# Redesigning an antibody against ribosomal protein bL12

The surface this antibody covers runs from a helical face, across exposed loops, onto a set of strands, with lysines and acidic side chains scattered around a few hydrophobic ones. It belongs to the large ribosomal subunit protein bL12 of Wigglesworthia glossinidia brevipalpis. Every structure and outcome here comes from computer modelling, and none has been measured.

Target sequence: MSINKQQILDAVSEMSVLEISELVSMMEKKFGVSSINNNNINVNKVDESVEEKSEFDVLLLEIGKNKISVIKSVRSALSLGLKESKDLIESELPITLKTGLNKKDAESLKKEIETSGARIELK

Starting antibody Fv: VH: EVQLVESGGGLVQPGGSLRLSCVASGFTFSSYNMNWVRQAPGKGLEWLSYINDDGSYKYYADSVKGRFTISRDNAKNSMYLQMNSLRAEDTAVYYCVRRGRPPSGGSSPKLQVSWGQGTLVTVSS VL: DIVMTQSPLSLPVTPGEPASISCRSSQSFSENQVIRIDWYLQKPGQSPQLLIYLVSKRASGVPDRFSGSGSGTDFTLKISRVEAEDVGVYYCMQSNPARTFGQGTRLEIK

Numbering is sequential along each chain and follows no antibody convention. Each round modifies the current lead, initially the starting design, and is compared with it.

## Round 1: Light-chain position 54

The replacement is L to F at light-chain position 54, in CDR-L2, where the leucine only grazes target E90. Predicted affinity decreases, and the starting design remains the lead.

The phenylalanine lies against E90, but heavy-chain R101 stops doing so. Hydrogen bonds from heavy-chain S108 to target K83 and from the light-chain E31 backbone to target K67 also disappear. The ring may gain its contact by unsettling the surrounding loops.

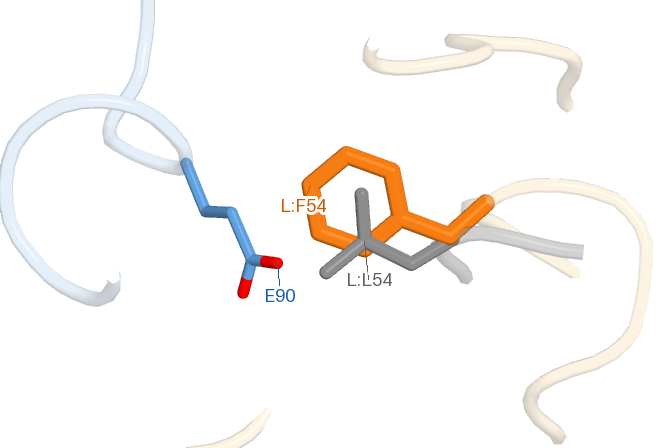
Light-chain L to F at position 54 beside target E90, with the old side chain in gray, the new one in orange and the target's residues in blue. Here and below, any dashes link polar atoms that lie close in one sampled model; only those that persist from model to model count as bonds in the text.

## Round 2: Light-chain position 54

The same leucine at the edge of target E90 is changed again, L to K at light-chain position 54. Computed binding goes down sharply, so the leucine stays.

Lysine looks a natural partner for glutamate, yet it hydrogen bonds to the E90 backbone without forming a salt bridge. The same surrounding contacts vanish as with phenylalanine, which suggests that reaching further toward E90 from here disturbs the wider fit.

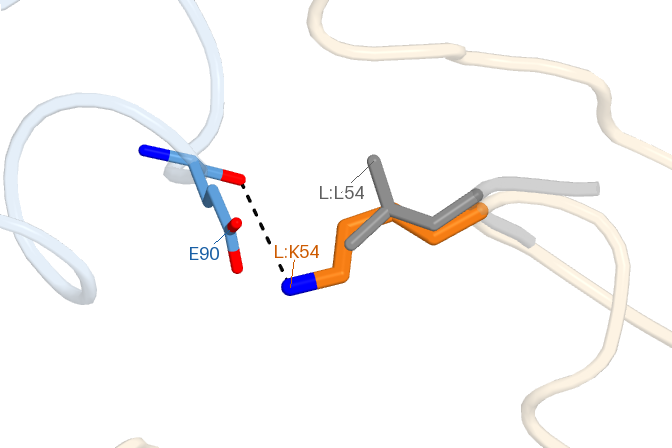
Light-chain L to K at position 54, with target E90.

## Round 3: Light-chain position 33

The replacement is Q to P at light-chain position 33, a CDR-L1 glutamine resting against target K65. The variant ranks far lower and is set aside.

No reliable pose emerges, so we cannot read new contacts. Proline restricts the backbone and lacks an amide hydrogen, and it plausibly distorts the stretch where light-chain E31 and N32 make backbone hydrogen bonds to target K67.

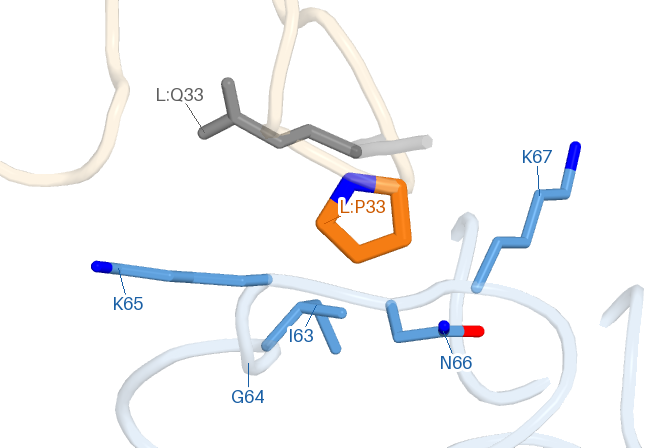
Light-chain Q to P at position 33, with the target segment from I63 to K67.

## Round 4: Heavy-chain position 50 and light-chain position 97

This round combines Y to L at heavy-chain position 50 with P to E at light-chain position 97. The tyrosine sits against target P94, and the proline against target E62 and L93. The modelled interface improves, and both replacements enter the lead.

The leucine keeps the P94 contact, the glutamate finds no stable partner, and heavy-chain R101 comes off target E90. A compact aliphatic group may suit the proline ring, but the contacts do not explain the gain, and neither replacement can be credited alone.

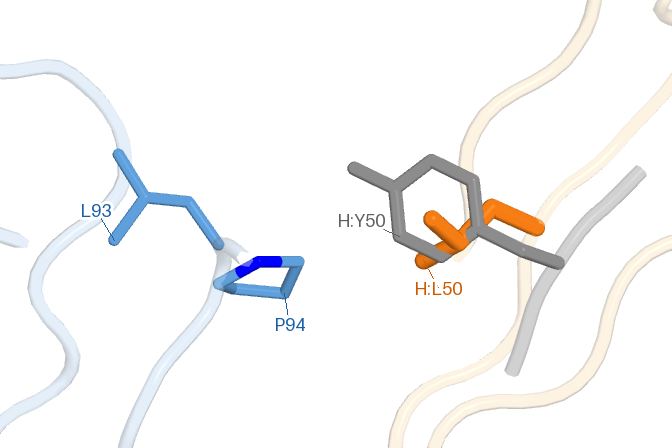
Heavy-chain Y to L at position 50, with target L93 and P94.

## Round 5: Heavy-chain positions 53 and 57

In heavy-chain CDR-H2, we have D to F at position 53 and Y to F at position 57. The aspartate brushes target T96, while the tyrosine spreads across target L59, L61, P94, E121 and K123. Predicted affinity decreases, and neither is kept.

Both phenylalanines retain their predecessors' contacts, and the heavy-chain G100 backbone even gains a hydrogen bond to target E92. The cost could lie in losing the tyrosine hydroxyl near charged residues, or in exposing a hydrophobic ring at 53.

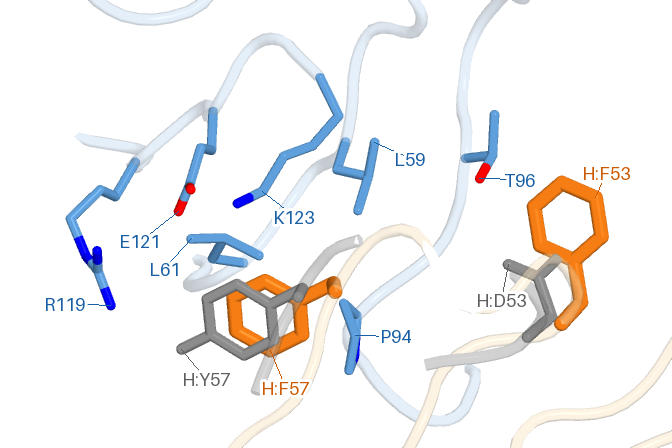
Heavy-chain Y to F at position 57 and D to F at position 53, with target residues including L59, L61, P94, T96, E121 and K123.

## Round 6: Heavy-chain position 53 and light-chain position 36

Here D to H at heavy-chain position 53, on the fringe of target T96, accompanies R to K at light-chain position 36. That CDR-L1 arginine hydrogen bonds to the target backbone at I89, E90 and S91 and leans on L93. Computed binding is essentially unchanged, and the lead stands.

The histidine remains peripheral. The lysine keeps the bonds to I89 and S91 and lies against E90, so another long, positive donor seems able to serve these backbone carbonyls.

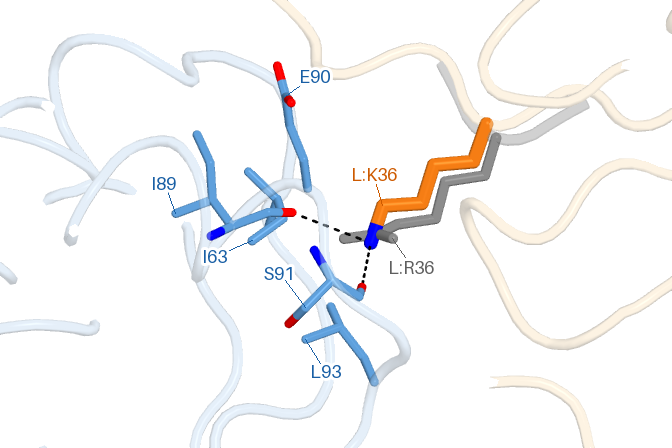
Light-chain R to K at position 36, with target I63, I89, E90, S91 and L93.

## Round 7: Heavy-chain and light-chain positions 57

The replacements are Y to R at heavy-chain position 57 and K to F at light-chain position 57. The tyrosine covers the target patch around L59, L61 and P94, while the lysine has only slight contact with target E90 in this lead. The pair ranks lower and is dropped.

The arginine forms a salt bridge with target E121, but approaches the like-charged R119 and leaves P94 and K123. Heavy-chain N52 takes over from L50 at P94, and heavy-chain D53 reaches target T96 and K123. The phenylalanine has no lasting contact. The new polar bonds may not repay the lost aromatic cover, though removing the lysine could also contribute.

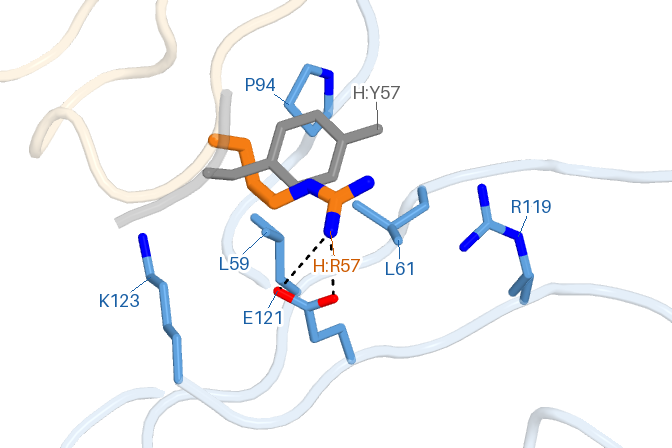
Heavy-chain Y to R at position 57, with target L59, L61, P94, R119, E121 and K123.

## Round 8: Light-chain position 36

The replacement is R to H at light-chain position 36, the arginine bonded to the target backbone from I89 to S91. The modelled interface deteriorates, so arginine is retained.

Histidine only skims those residues, and the salt bridge between heavy-chain R99 and target E92 is lost too. Shorter and mostly neutral, it probably lacks the reach and charge that arginine and lysine share.

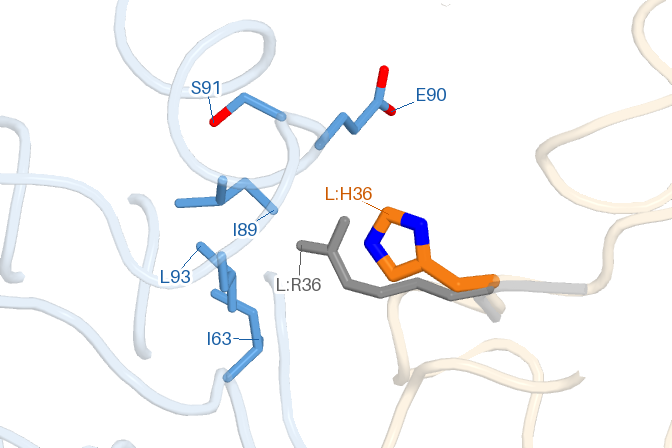
Light-chain R to H at position 36, with target I63, I89, E90, S91 and L93.

## Round 9: Light-chain position 95

In CDR-L3, the replacement is S to R at light-chain position 95, where the serine has no consistent contact with the target. Predicted affinity increases, and this becomes the current lead.

The arginine forms a salt bridge with target E92, a glutamate also engaged by heavy-chain R99 and light-chain R99. Since nothing else is replaced, the gain belongs to this arginine, most likely because it brings positive charge across a gap serine cannot span.

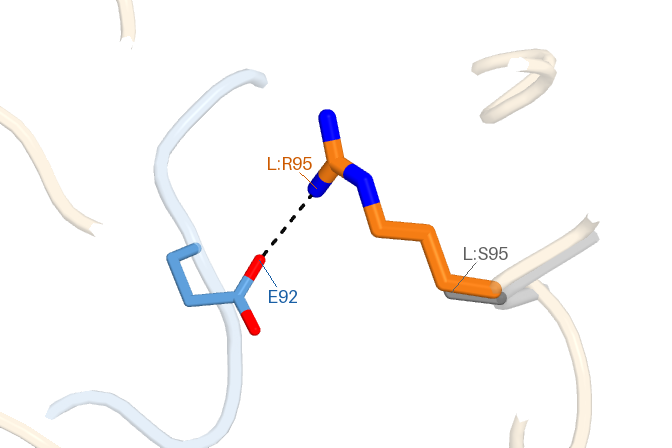
Light-chain S to R at position 95, with target E92.

## Round 10: Light-chain positions 54 and 95

The light chain receives L to V at position 54 and R to Y at position 95. The leucine now rests on target E90, and the arginine pairs with target E92. Computed binding goes down steeply, and both are discarded.

Valine falls out of contact, and tyrosine hardly meets E92. Light-chain V34 also leaves target I89, and light-chain K57 loses a salt bridge to E90. Removing the charge at 95 probably matters, but the shorter residue at 54 may share the blame.

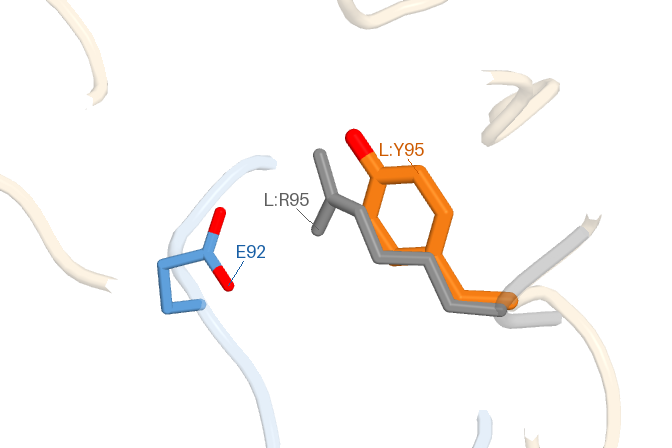
Light-chain R to Y at position 95 beside target E92, with the old binder laid onto the new pose.

## Round 11: Heavy-chain position 107

The replacement is S to A at heavy-chain position 107, a CDR-H3 serine in marginal contact with target K83. The variant ranks about level with the lead and is not adopted.

Alanine is just as marginal, so the hydroxyl apparently contributes little.

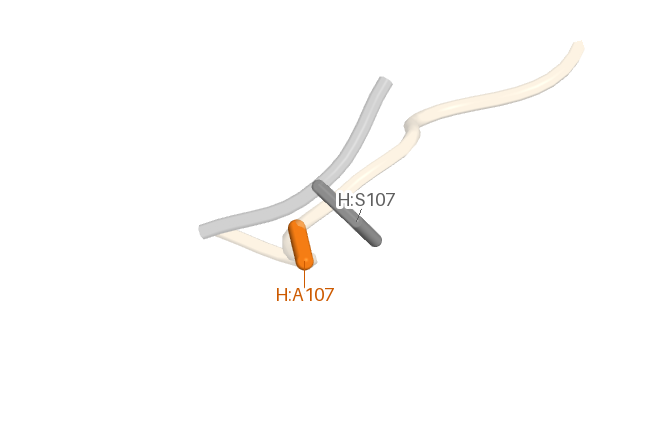
Heavy-chain S to A at position 107, with no target residue close enough to be drawn.

## Round 12: Heavy-chain position 108

Next door comes S to N at heavy-chain position 108, whose serine hydrogen bonds to target K83. Predicted affinity holds roughly steady, and the serine stays.

Asparagine gives up the bond and merely grazes K83. A hydrogen bond to a flexible surface lysine competes with water, which may be why it is dispensable.

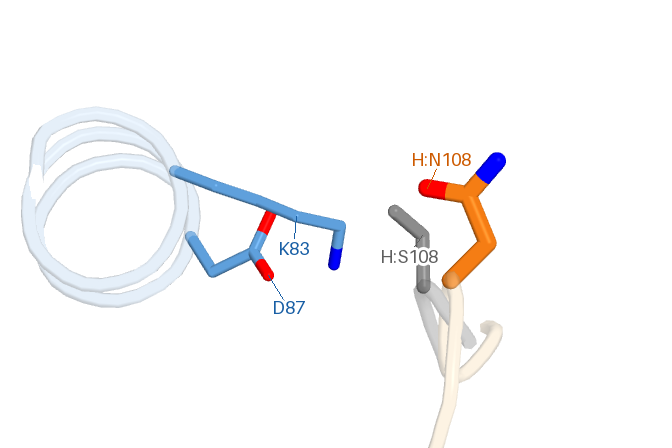
Heavy-chain S to N at position 108, with target K83 and D87.

## Round 13: Heavy-chain positions 50 and 53

The heavy chain takes L to Y at position 50 and D to G at position 53. The leucine lies on target P94, and the aspartate is at the edge of target T96. The modelled interface deteriorates, leaving the lead as it is.

The restored tyrosine contacts P94, while glycine has no regular partner. Heavy-chain Y57 comes off P94, and light-chain L54 off target E90. The larger ring at 50 may crowd its neighbour, although glycine's part is not separated.

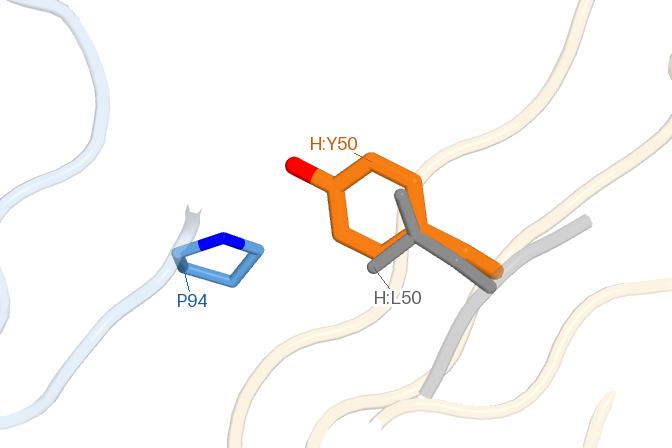
Heavy-chain L to Y at position 50, with target P94.

## Round 14: Heavy-chain positions 53 and 101

D to G at heavy-chain position 53, beside target T96, is now paired with R to N at heavy-chain position 101. In this lead, the CDR-H3 arginine lies against target E90 and hydrogen bonds to the backbone of target D87. Computed binding goes up, and both are carried forward.

Glycine again has no stable contact. The asparagine settles against target S91 and hydrogen bonds to the E92 backbone. A short, neutral amide may fit well where several arginines already converge, though it is not tested alone. Since glycine appears in both this round and the previous one, tyrosine at 50 looks the likelier cause of that earlier decline.

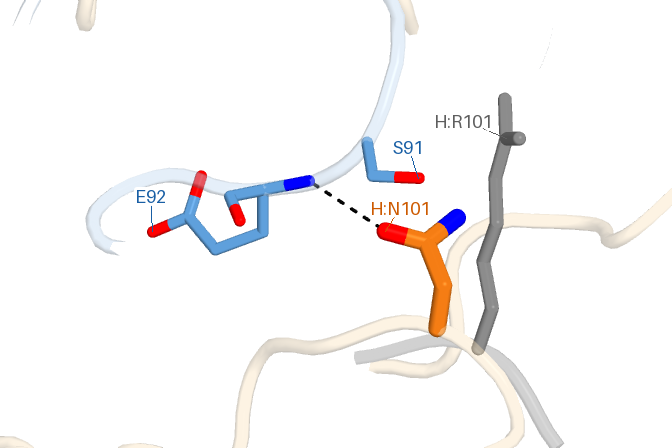
Heavy-chain R to N at position 101 near target S91 and E92, with the old binder laid onto the new pose.

## Round 15: Heavy-chain positions 99 and 101

CDR-H3 receives R to P at heavy-chain position 99 and N to F at position 101. The arginine forms a salt bridge with target E92, and the asparagine touches target S91 and bonds to the E92 backbone. The variant ranks lower, and the lead keeps both residues.

Proline and phenylalanine both lie against E92, but neither side chain offers a polar bond. Heavy-chain P102 moves onto S91, while P109 leaves target D87. Light-chain K57 escapes a like-charge approach to target K86, but surrounding a glutamate with nonpolar groups probably costs more.

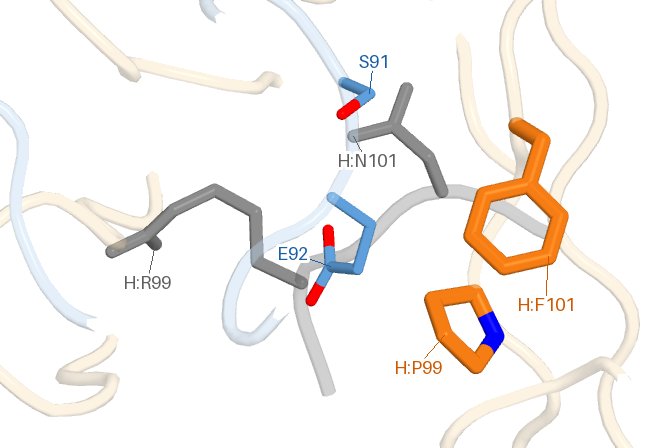
Heavy-chain N to F at position 101 and R to P at position 99, with target S91 and E92.

## Round 16: Heavy-chain position 106

The replacement is G to K at heavy-chain position 106, a CDR-H3 glycine without a settled target contact. Predicted affinity barely moves, and the glycine remains.

The lysine finds no partner either. Light-chain K57 again moves away from target K86, without evident benefit. Added positive charge seems to achieve little without an acidic group in reach.

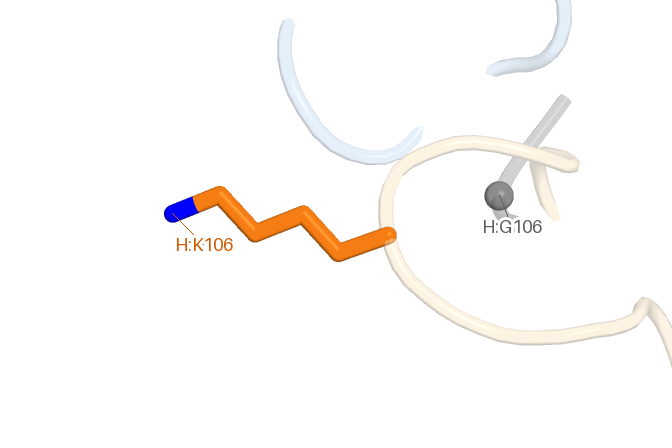
Heavy-chain G to K at position 106, with the old binder laid onto the new pose and no target residue close enough to be drawn.

## The resulting design

The best design is the lead from round 14, which ranks far higher than the start and has a confidently predicted interface. Its heavy chain carries Y to L at position 50, D to G at position 53 and R to N at position 101. Its light chain carries S to R at position 95 and P to E at position 97.

Final sequence: VH: EVQLVESGGGLVQPGGSLRLSCVASGFTFSSYNMNWVRQAPGKGLEWLSLINGDGSYKYYADSVKGRFTISRDNAKNSMYLQMNSLRAEDTAVYYCVRRGNPPSGGSSPKLQVSWGQGTLVTVSS VL: DIVMTQSPLSLPVTPGEPASISCRSSQSFSENQVIRIDWYLQKPGQSPQLLIYLVSKRASGVPDRFSGSGSGTDFTLKISRVEAEDVGVYYCMQRNEARTFGQGTRLEIK

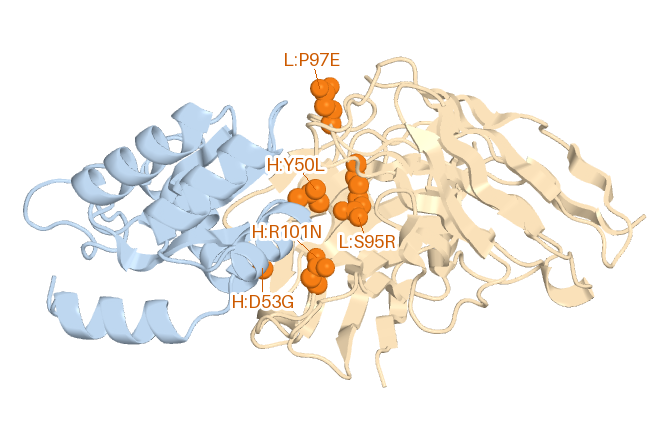
The whole final complex, with the target in pale blue, the binder in pale orange and the side chains that differ from the start as orange spheres.

## What this target wants

The predictions favor polar partners for the target stretch from I89 to L93. Target E92 takes salt bridges from arginines at heavy-chain 99 and light-chain 95 and 99, and its backbone accepts a bond from asparagine at heavy-chain 101. The carbonyls just before it suit a long, positive donor at light-chain 36, arginine or lysine.

On the hydrophobic side, the models favor tyrosine at heavy-chain 57 over target L59, L61 and P94, with leucine at heavy-chain 50 beside it, though both preferences come from paired replacements. Leucine also fares best of the residues tried at light-chain 54, next to target E90. Heavy-chain positions 106 to 108 tolerate the replacements tried but gain nothing from them.

The predictions argue against proline at light-chain 33, beside the backbone bonds to target K67, against histidine at light-chain 36, and against trading the polar partners of E92 for rings. Added charge is favored where it reaches a partner while leaving the surrounding contacts intact.